# A nanobody against CutA, one side chain at a time

The target is the divalent-cation tolerance protein CutA from an unclassified Polaromonas.

Target sequence: METSNDFCLLMTSVDSEAAAQALAGGMVEAGLAACVQVVPTTSFYVWKGDSRREAEYLLLAKTRTARVPALEDFIRAHHPYEIPELLQLPVAAGSVGYLAWLREGTRAAPLPPAPVQE

Starting nanobody, numbered sequentially along the chain: EVQLVESGGGVVQPGGSLRLSCAASGFTSSSKNMYWYRQAAGIERELIASISTSGATLYVDSVKGRFTISRDNSENTMYLQMNSLRAEDTGLYYCATPSRESFGGERVWGQGTLVTVSS

Predicted complex (target, then binder):
Amino acid sequence: METSNDFCLLMTSVDSEAAAQALAGGMVEAGLAACVQVVPTTSFYVWKGDSRREAEYLLLAKTRTARVPALEDFIRAHHPYEIPELLQLPVAAGSVGYLAWLREGTRAAPLPPAPVQE
Amino acid sequence: EVQLVESGGGVVQPGGSLRLSCAASGFTSSSKNMYWYRQAAGIERELIASISTSGATLYVDSVKGRFTISRDNSENTMYLQMNSLRAEDTGLYYCATPSRESFGGERVWGQGTLVTVSS
């Protein structure tokens, strides 16, 4: 196991599998996460005095801590909730090979084309 | 109040194109992320595309490269340009606002516009 501050999981949840798959695929394709796991879940909470039980899909995005600002921007831009769950969980340690793979999959994206407006 | 009205659906041959419109009223649509969903018979609505307040777009794999989401802020209208249509694109197409709550819940939907791709 290698200890490091360079890696984390970013958690979010959505209410449909299609939304979860679109977000997860987009994060990986953009190099913002090396792996995103999608887990069906049931959320229990109280809202406006009512107990709620809702089916959701939990996304666990495995990434470098340095990518979190860009990953957060991506999630906020495309998440179907106005106030999405966004939690960062630091990775205390991981296997050397897995962390190397994680680092390679989350290198900074190539420079984008110039924006259409200044 | 807040309303969304889709239009532009119709019958088209495989390989054809359609442009869907989503007219928003009761709010400024450019201030919110906006979404296109579709619903095939017997299946729940699925997200197919989103556009952020800054104009960033996201597409599901099944439509990427064929569909383009855009908006015209002066008309408070969002569009979905659908090219290279396939039979599996047949369905009811909806535009939507974000859900207002952090756990999902109610969002504003349009009534939907039907797209039929058949030879």

None of these binders was made or tested, so every structure and binding effect is a prediction.

## Around the three binding loops

The first step is N33F, in the binder's CDR1, and predicted affinity falls sharply. N33 rests against the target's A77 and hydrogen-bonds to the backbone of R76 and A77. Phenylalanine is larger, and its side chain cannot make those bonds. Either difference could explain the loss, though the mutant cannot be placed reliably on CutA.

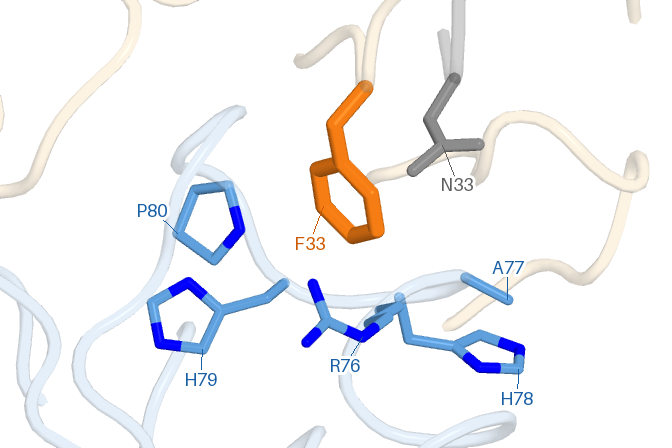
N33F near target residues R76 to P80, with the old side chain in gray, the new one in orange and the target in blue. Only one of the repeated predictions is pictured each time, with dashes for its possible hydrogen bonds; the discussion ignores those that don't recur across predictions.

G104L, in CDR3, is predicted to bind worse. The glycine only grazes the target's D15 and Y81, and the leucine variant has no dependable bound structure. The loop may need glycine's backbone freedom, or may lack room for a side chain here.

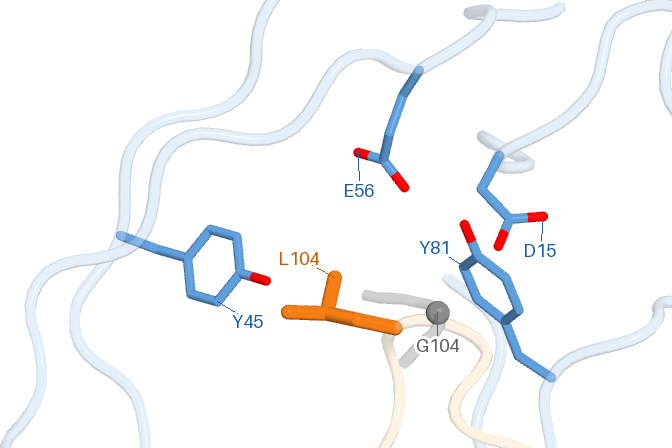
G104L with the target's D15, Y45, E56 and Y81.

With K32R, back in CDR1, computed binding goes down. K32 forms a salt bridge with the target's E82. Arginine keeps the positive charge, so its longer reach and broader tip may be the trouble, but how this variant docks is uncertain.

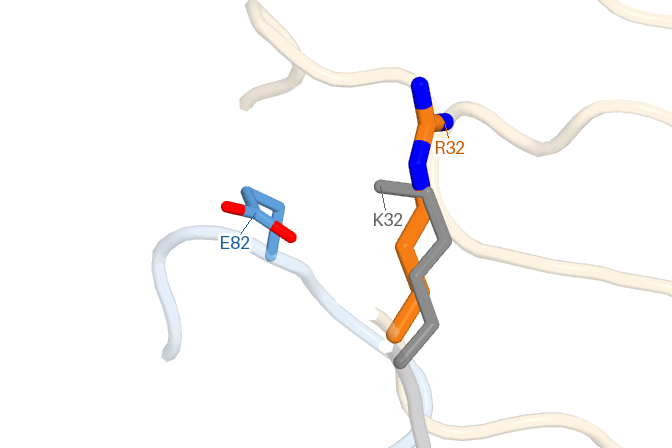
K32R beside the target's E82.

The CDR2 mutation S50D gives a poorer predicted binder. The serine hydrogen-bonds to H78, on a target helix, and no trustworthy arrangement emerges for the aspartate. Although a carboxylate can pair with histidine, this spot may be better suited to a small, neutral hydroxyl.

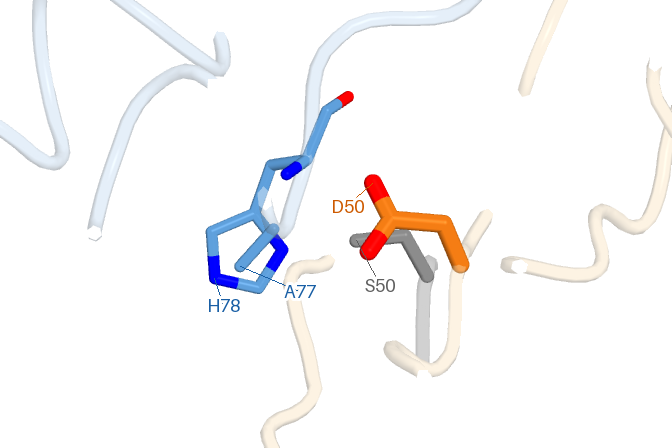
S50D with the target's A77 and H78.

S99M, in CDR3, leaves predicted affinity about the same. S99 lies against the target's Y81 and makes backbone-to-backbone hydrogen bonds with P80 and E82, whereas methionine merely brushes E82. Its neighbors appear to compensate: the binder's P98 and F103 meet the target's Y81 and W47, respectively, and the binder's S102 pairs its backbone with that of the target's I83. The mutation is not kept.

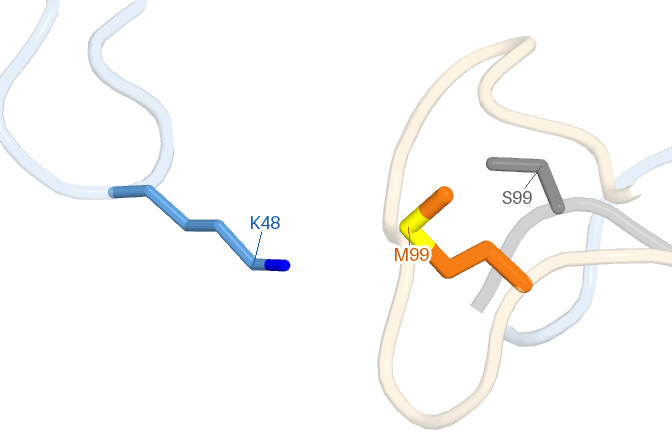
S99M near the target's K48, with the old binder laid onto the new pose.

## The target's helices and the P80 loop

L58T, in CDR2, is expected to be a much weaker binder. L58 nestles among the target's A22, L23, F74 and H78, a largely hydrophobic helical patch. The variant's placement is unresolved, but a shorter, more polar threonine would probably cover that surface poorly.

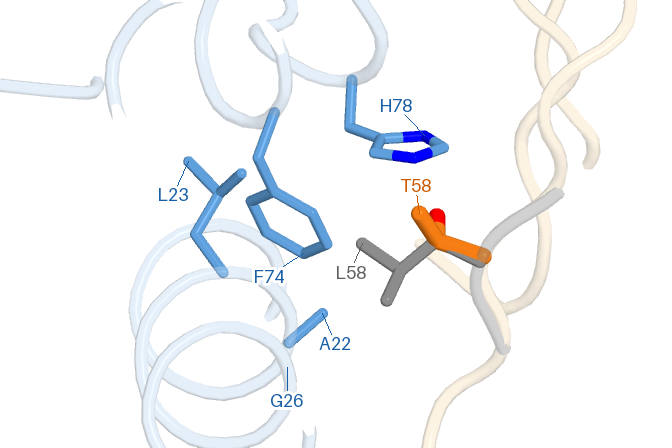
L58T laid onto the earlier design's pose, with the target's A22, L23, G26, F74 and H78.

After P98Y, in CDR3, computed binding is essentially unchanged. Proline contacts the target's E82, and tyrosine extends that contact to Y81. The binder's S99 also gains a hydrogen bond to the target's P80 backbone, but the binder's K32 loses its salt bridge to E82. Gains and losses plausibly cancel, and proline stays.

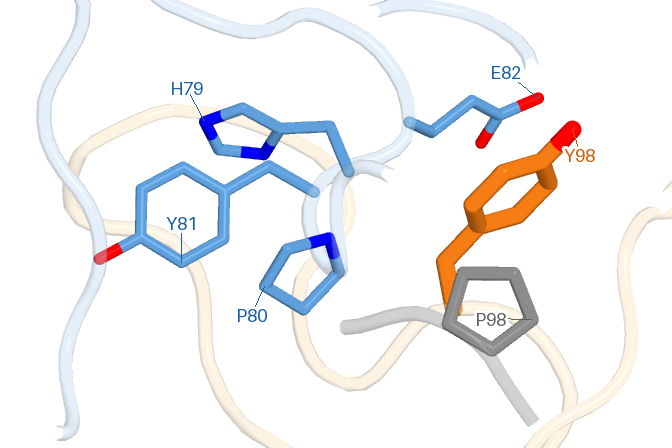
P98Y with the target's H79, P80, Y81 and E82.

P98L, at the same position, is predicted to bind worse. Where proline sits against the target's E82, leucine yields no clear binding geometry. Losing proline's rigidity cannot be the whole story, since tyrosine is tolerated. Perhaps a flat ring makes up for that loss in a way a branched chain cannot.

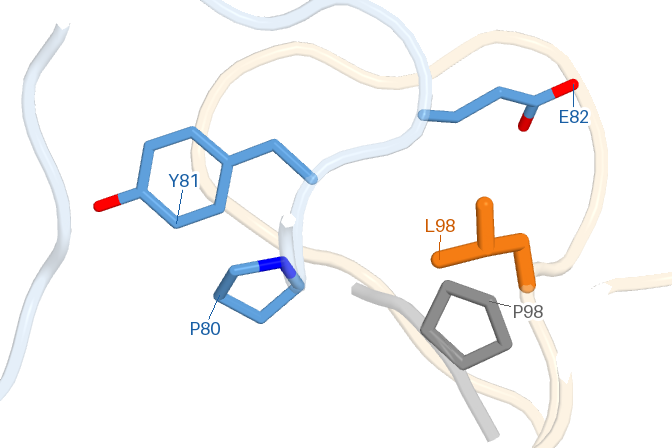
P98L with the target's P80, Y81 and E82.

## CDR3 and the contacts around it

With F103V, in the middle of CDR3, predicted affinity rises. Both side chains lean on Y45, in a target strand, so the contacts do not explain the gain. One possibility is that the phenyl ring is bulkier than this site comfortably holds. This variant replaces the starting sequence as the best design so far.

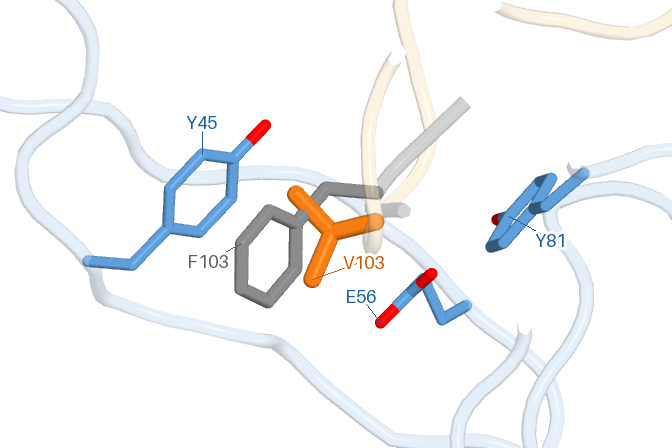
F103V with the target's Y45, E56 and Y81.

Adding S52V, in CDR2, makes a far poorer predicted binder. S52 sits against the target's A77, while the valine variant cannot be positioned with any certainty. The approach to this helix may be too close for a branched, nonpolar side chain.

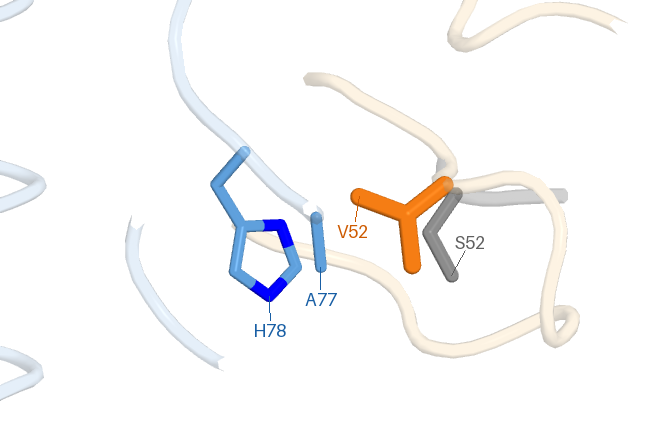
S52V laid onto the earlier design's pose, with the target's A77 and H78.

The next step is R107K, late in CDR3, and computed binding goes down. Arginine only skims the target's D15 and P80, whereas lysine settles against P80 and hydrogen-bonds to its backbone. Other contacts appear too, including a salt bridge from the binder's E106 to the target's R52. However, the binder's S99 loses its backbone hydrogen bonds to the target's P80 and E82, which may outweigh the additions.

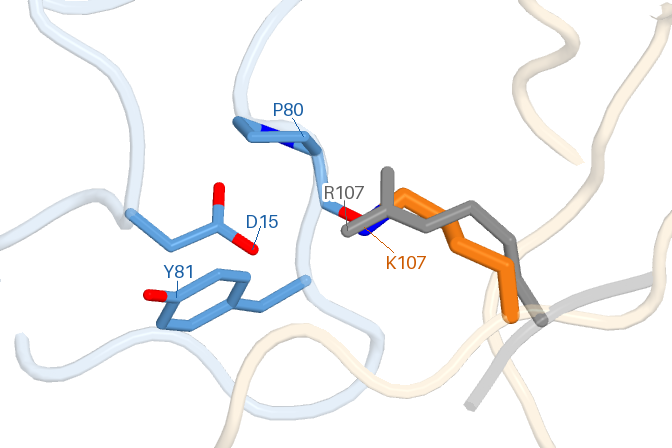
R107K with the target's D15, P80 and Y81.

Y35F, in CDR1, is predicted to bind better. Removing the hydroxyl gives up a hydrogen bond to the backbone of the target's H79, but the ring still lies against H79 and P80. Meanwhile, the binder's P98 reaches the target's Y81, its E101 hydrogen-bonds to the target's Y45, and its V103 meets the target's E56. Without the hydroxyl, the nanobody may seat CDR3 more snugly. The best design so far now carries Y35F/F103V.

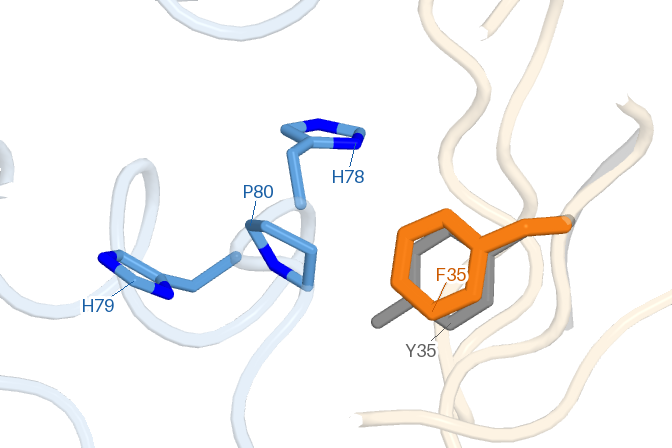
Y35F with the target's H78, H79 and P80.

## CDR3 and the target's strands

S99L makes little difference to predicted affinity. Serine's contact with the target's Y81 and its backbone bonds to P80 and E82 give way to a leucine contact with the target's W47. The binder's E101 lets go of the target's Y45, W47 and R52, but the binder's S102 picks up W47 and a backbone bond to the target's I83, which V103 of the binder also touches. This looks like an even trade, and serine is retained.

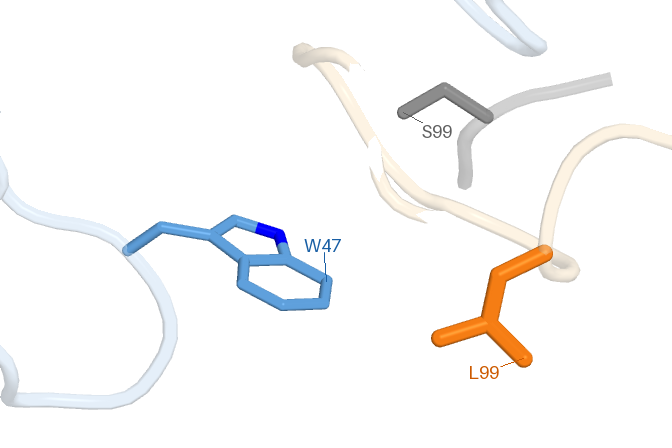
S99L near the target's W47, with the old binder laid onto the new pose.

V103N is expected to be a stronger binder. Asparagine preserves valine's contacts with the target's Y45 and E56, adds a hydrogen bond to E56, and bonds through its own backbone to the target's Y81. The binder's R100 and E101 also settle against the target's E82 and Y45, respectively, although E101 comes near the target's like-charged E54. A compact polar side chain seems to suit this mixed aromatic and acidic surface, and N103 is carried forward with F35.

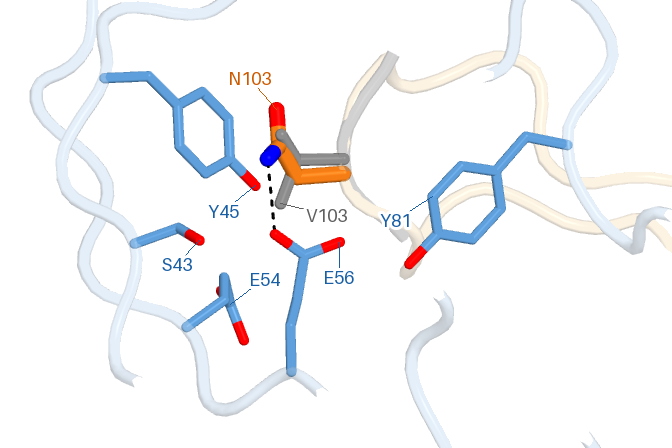
V103N with the target's S43, Y45, E54, E56 and Y81.

S99L is now applied to this updated design, and predicted affinity falls steeply. Serine's backbone bonds to the target's P80 and E82 vanish again, and this time leucine makes only glancing contact with E82. The binder's R100 and E101 lose hold of the target's E82 and Y45, with just a contact between the binder's F35 and the target's H78 in return. Replacing S99 appears tolerable only when CDR3 finds compensating contacts, which it does not do here alongside N103.

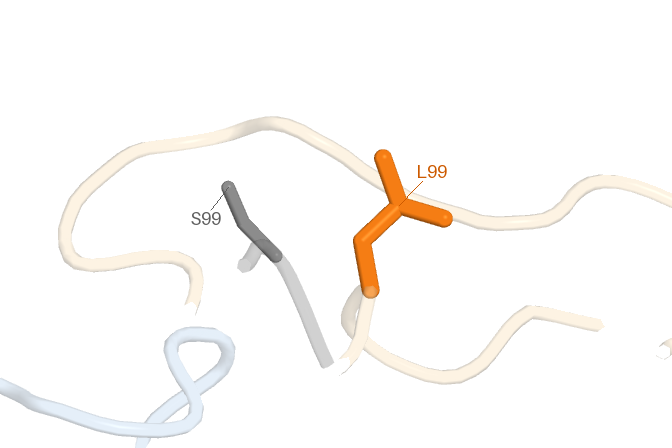
S99L, with the old binder laid onto the new pose and no target residue close enough to draw.

## Opposite the target's H78 and Y45

With S50L, in CDR2, computed binding goes down a long way. Leucine's side chain cannot reproduce serine's hydrogen bond to the target's H78, and the modelled complex is too uncertain to read. Together with S50D, this suggests a site with little room for anything larger than serine.

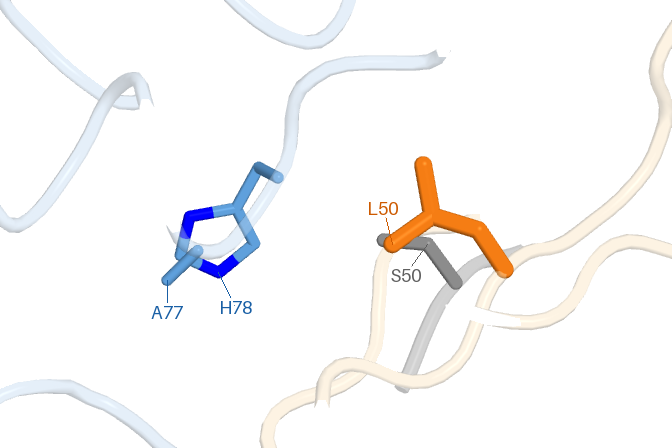
S50L with the target's A77 and H78.

N103S is predicted to bind about as well as the best design so far. Serine gives up asparagine's hydrogen bonds to the target's E56 and Y81, but bonds to Y45 instead and touches Y45, E54 and E56. Either small polar residue seems able to find a partner here. Asparagine stays.

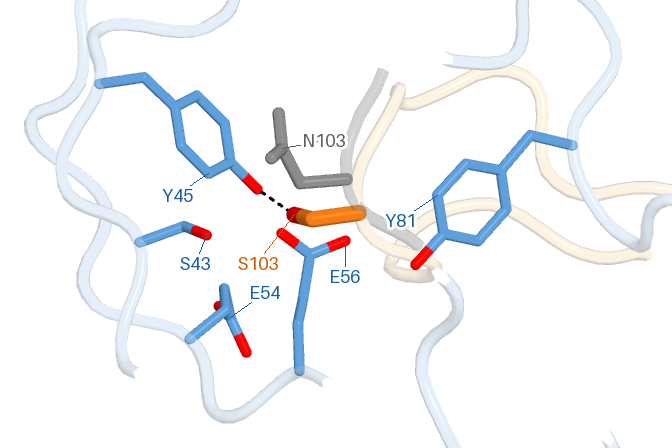
N103S with the target's S43, Y45, E54, E56 and Y81.

## The whole interface

The best design overall differs from the start by Y35F/F103N. It is predicted to bind far better than the starting nanobody, and its interface is modelled with moderate confidence.

Final sequence: EVQLVESGGGVVQPGGSLRLSCAASGFTSSSKNMFWYRQAAGIERELIASISTSGATLYVDSVKGRFTISRDNSENTMYLQMNSLRAEDTGLYYCATPSRESNGGERVWGQGTLVTVSS

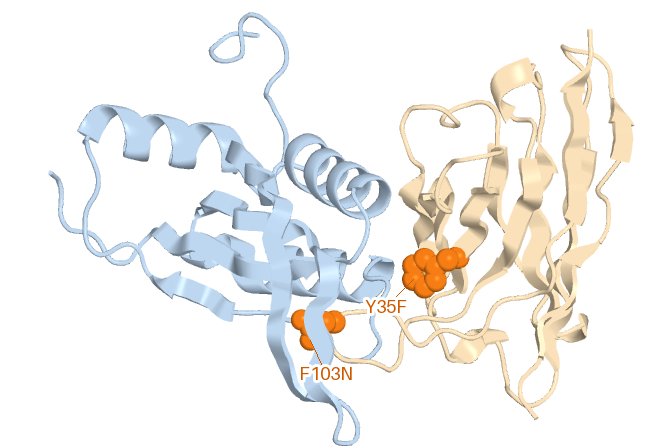
The final complex, with the target in pale blue, the binder in pale orange and the side chains of Y35F/F103N as orange spheres.

Against CutA's helices, the predictions favor small polar residues beside a hydrophobic anchor. The binder's N33, S50 and S52 fit along the target's R76 to H78, and the binder's L58 covers the patch around the target's A22 and L23. Larger nonpolar side chains at 33, 50 or 52, or threonine at 58, bring large predicted losses.

Along the target's H79 to E82 loop, they favor phenylalanine over tyrosine at binder position 35, lysine over arginine at 32, and proline or tyrosine over leucine at 98. Serine is the safest choice at 99, where losing the backbone hydrogen bonds is at best neutral in the predictions.

Facing the target's Y45 and E56, predicted binding is best with a small hydrogen-bonding residue at binder position 103, either asparagine or serine. Nearby, the predictions favor keeping the binder's G104 and R107, and avoiding bulky hydrophobic side chains at 103 and 104.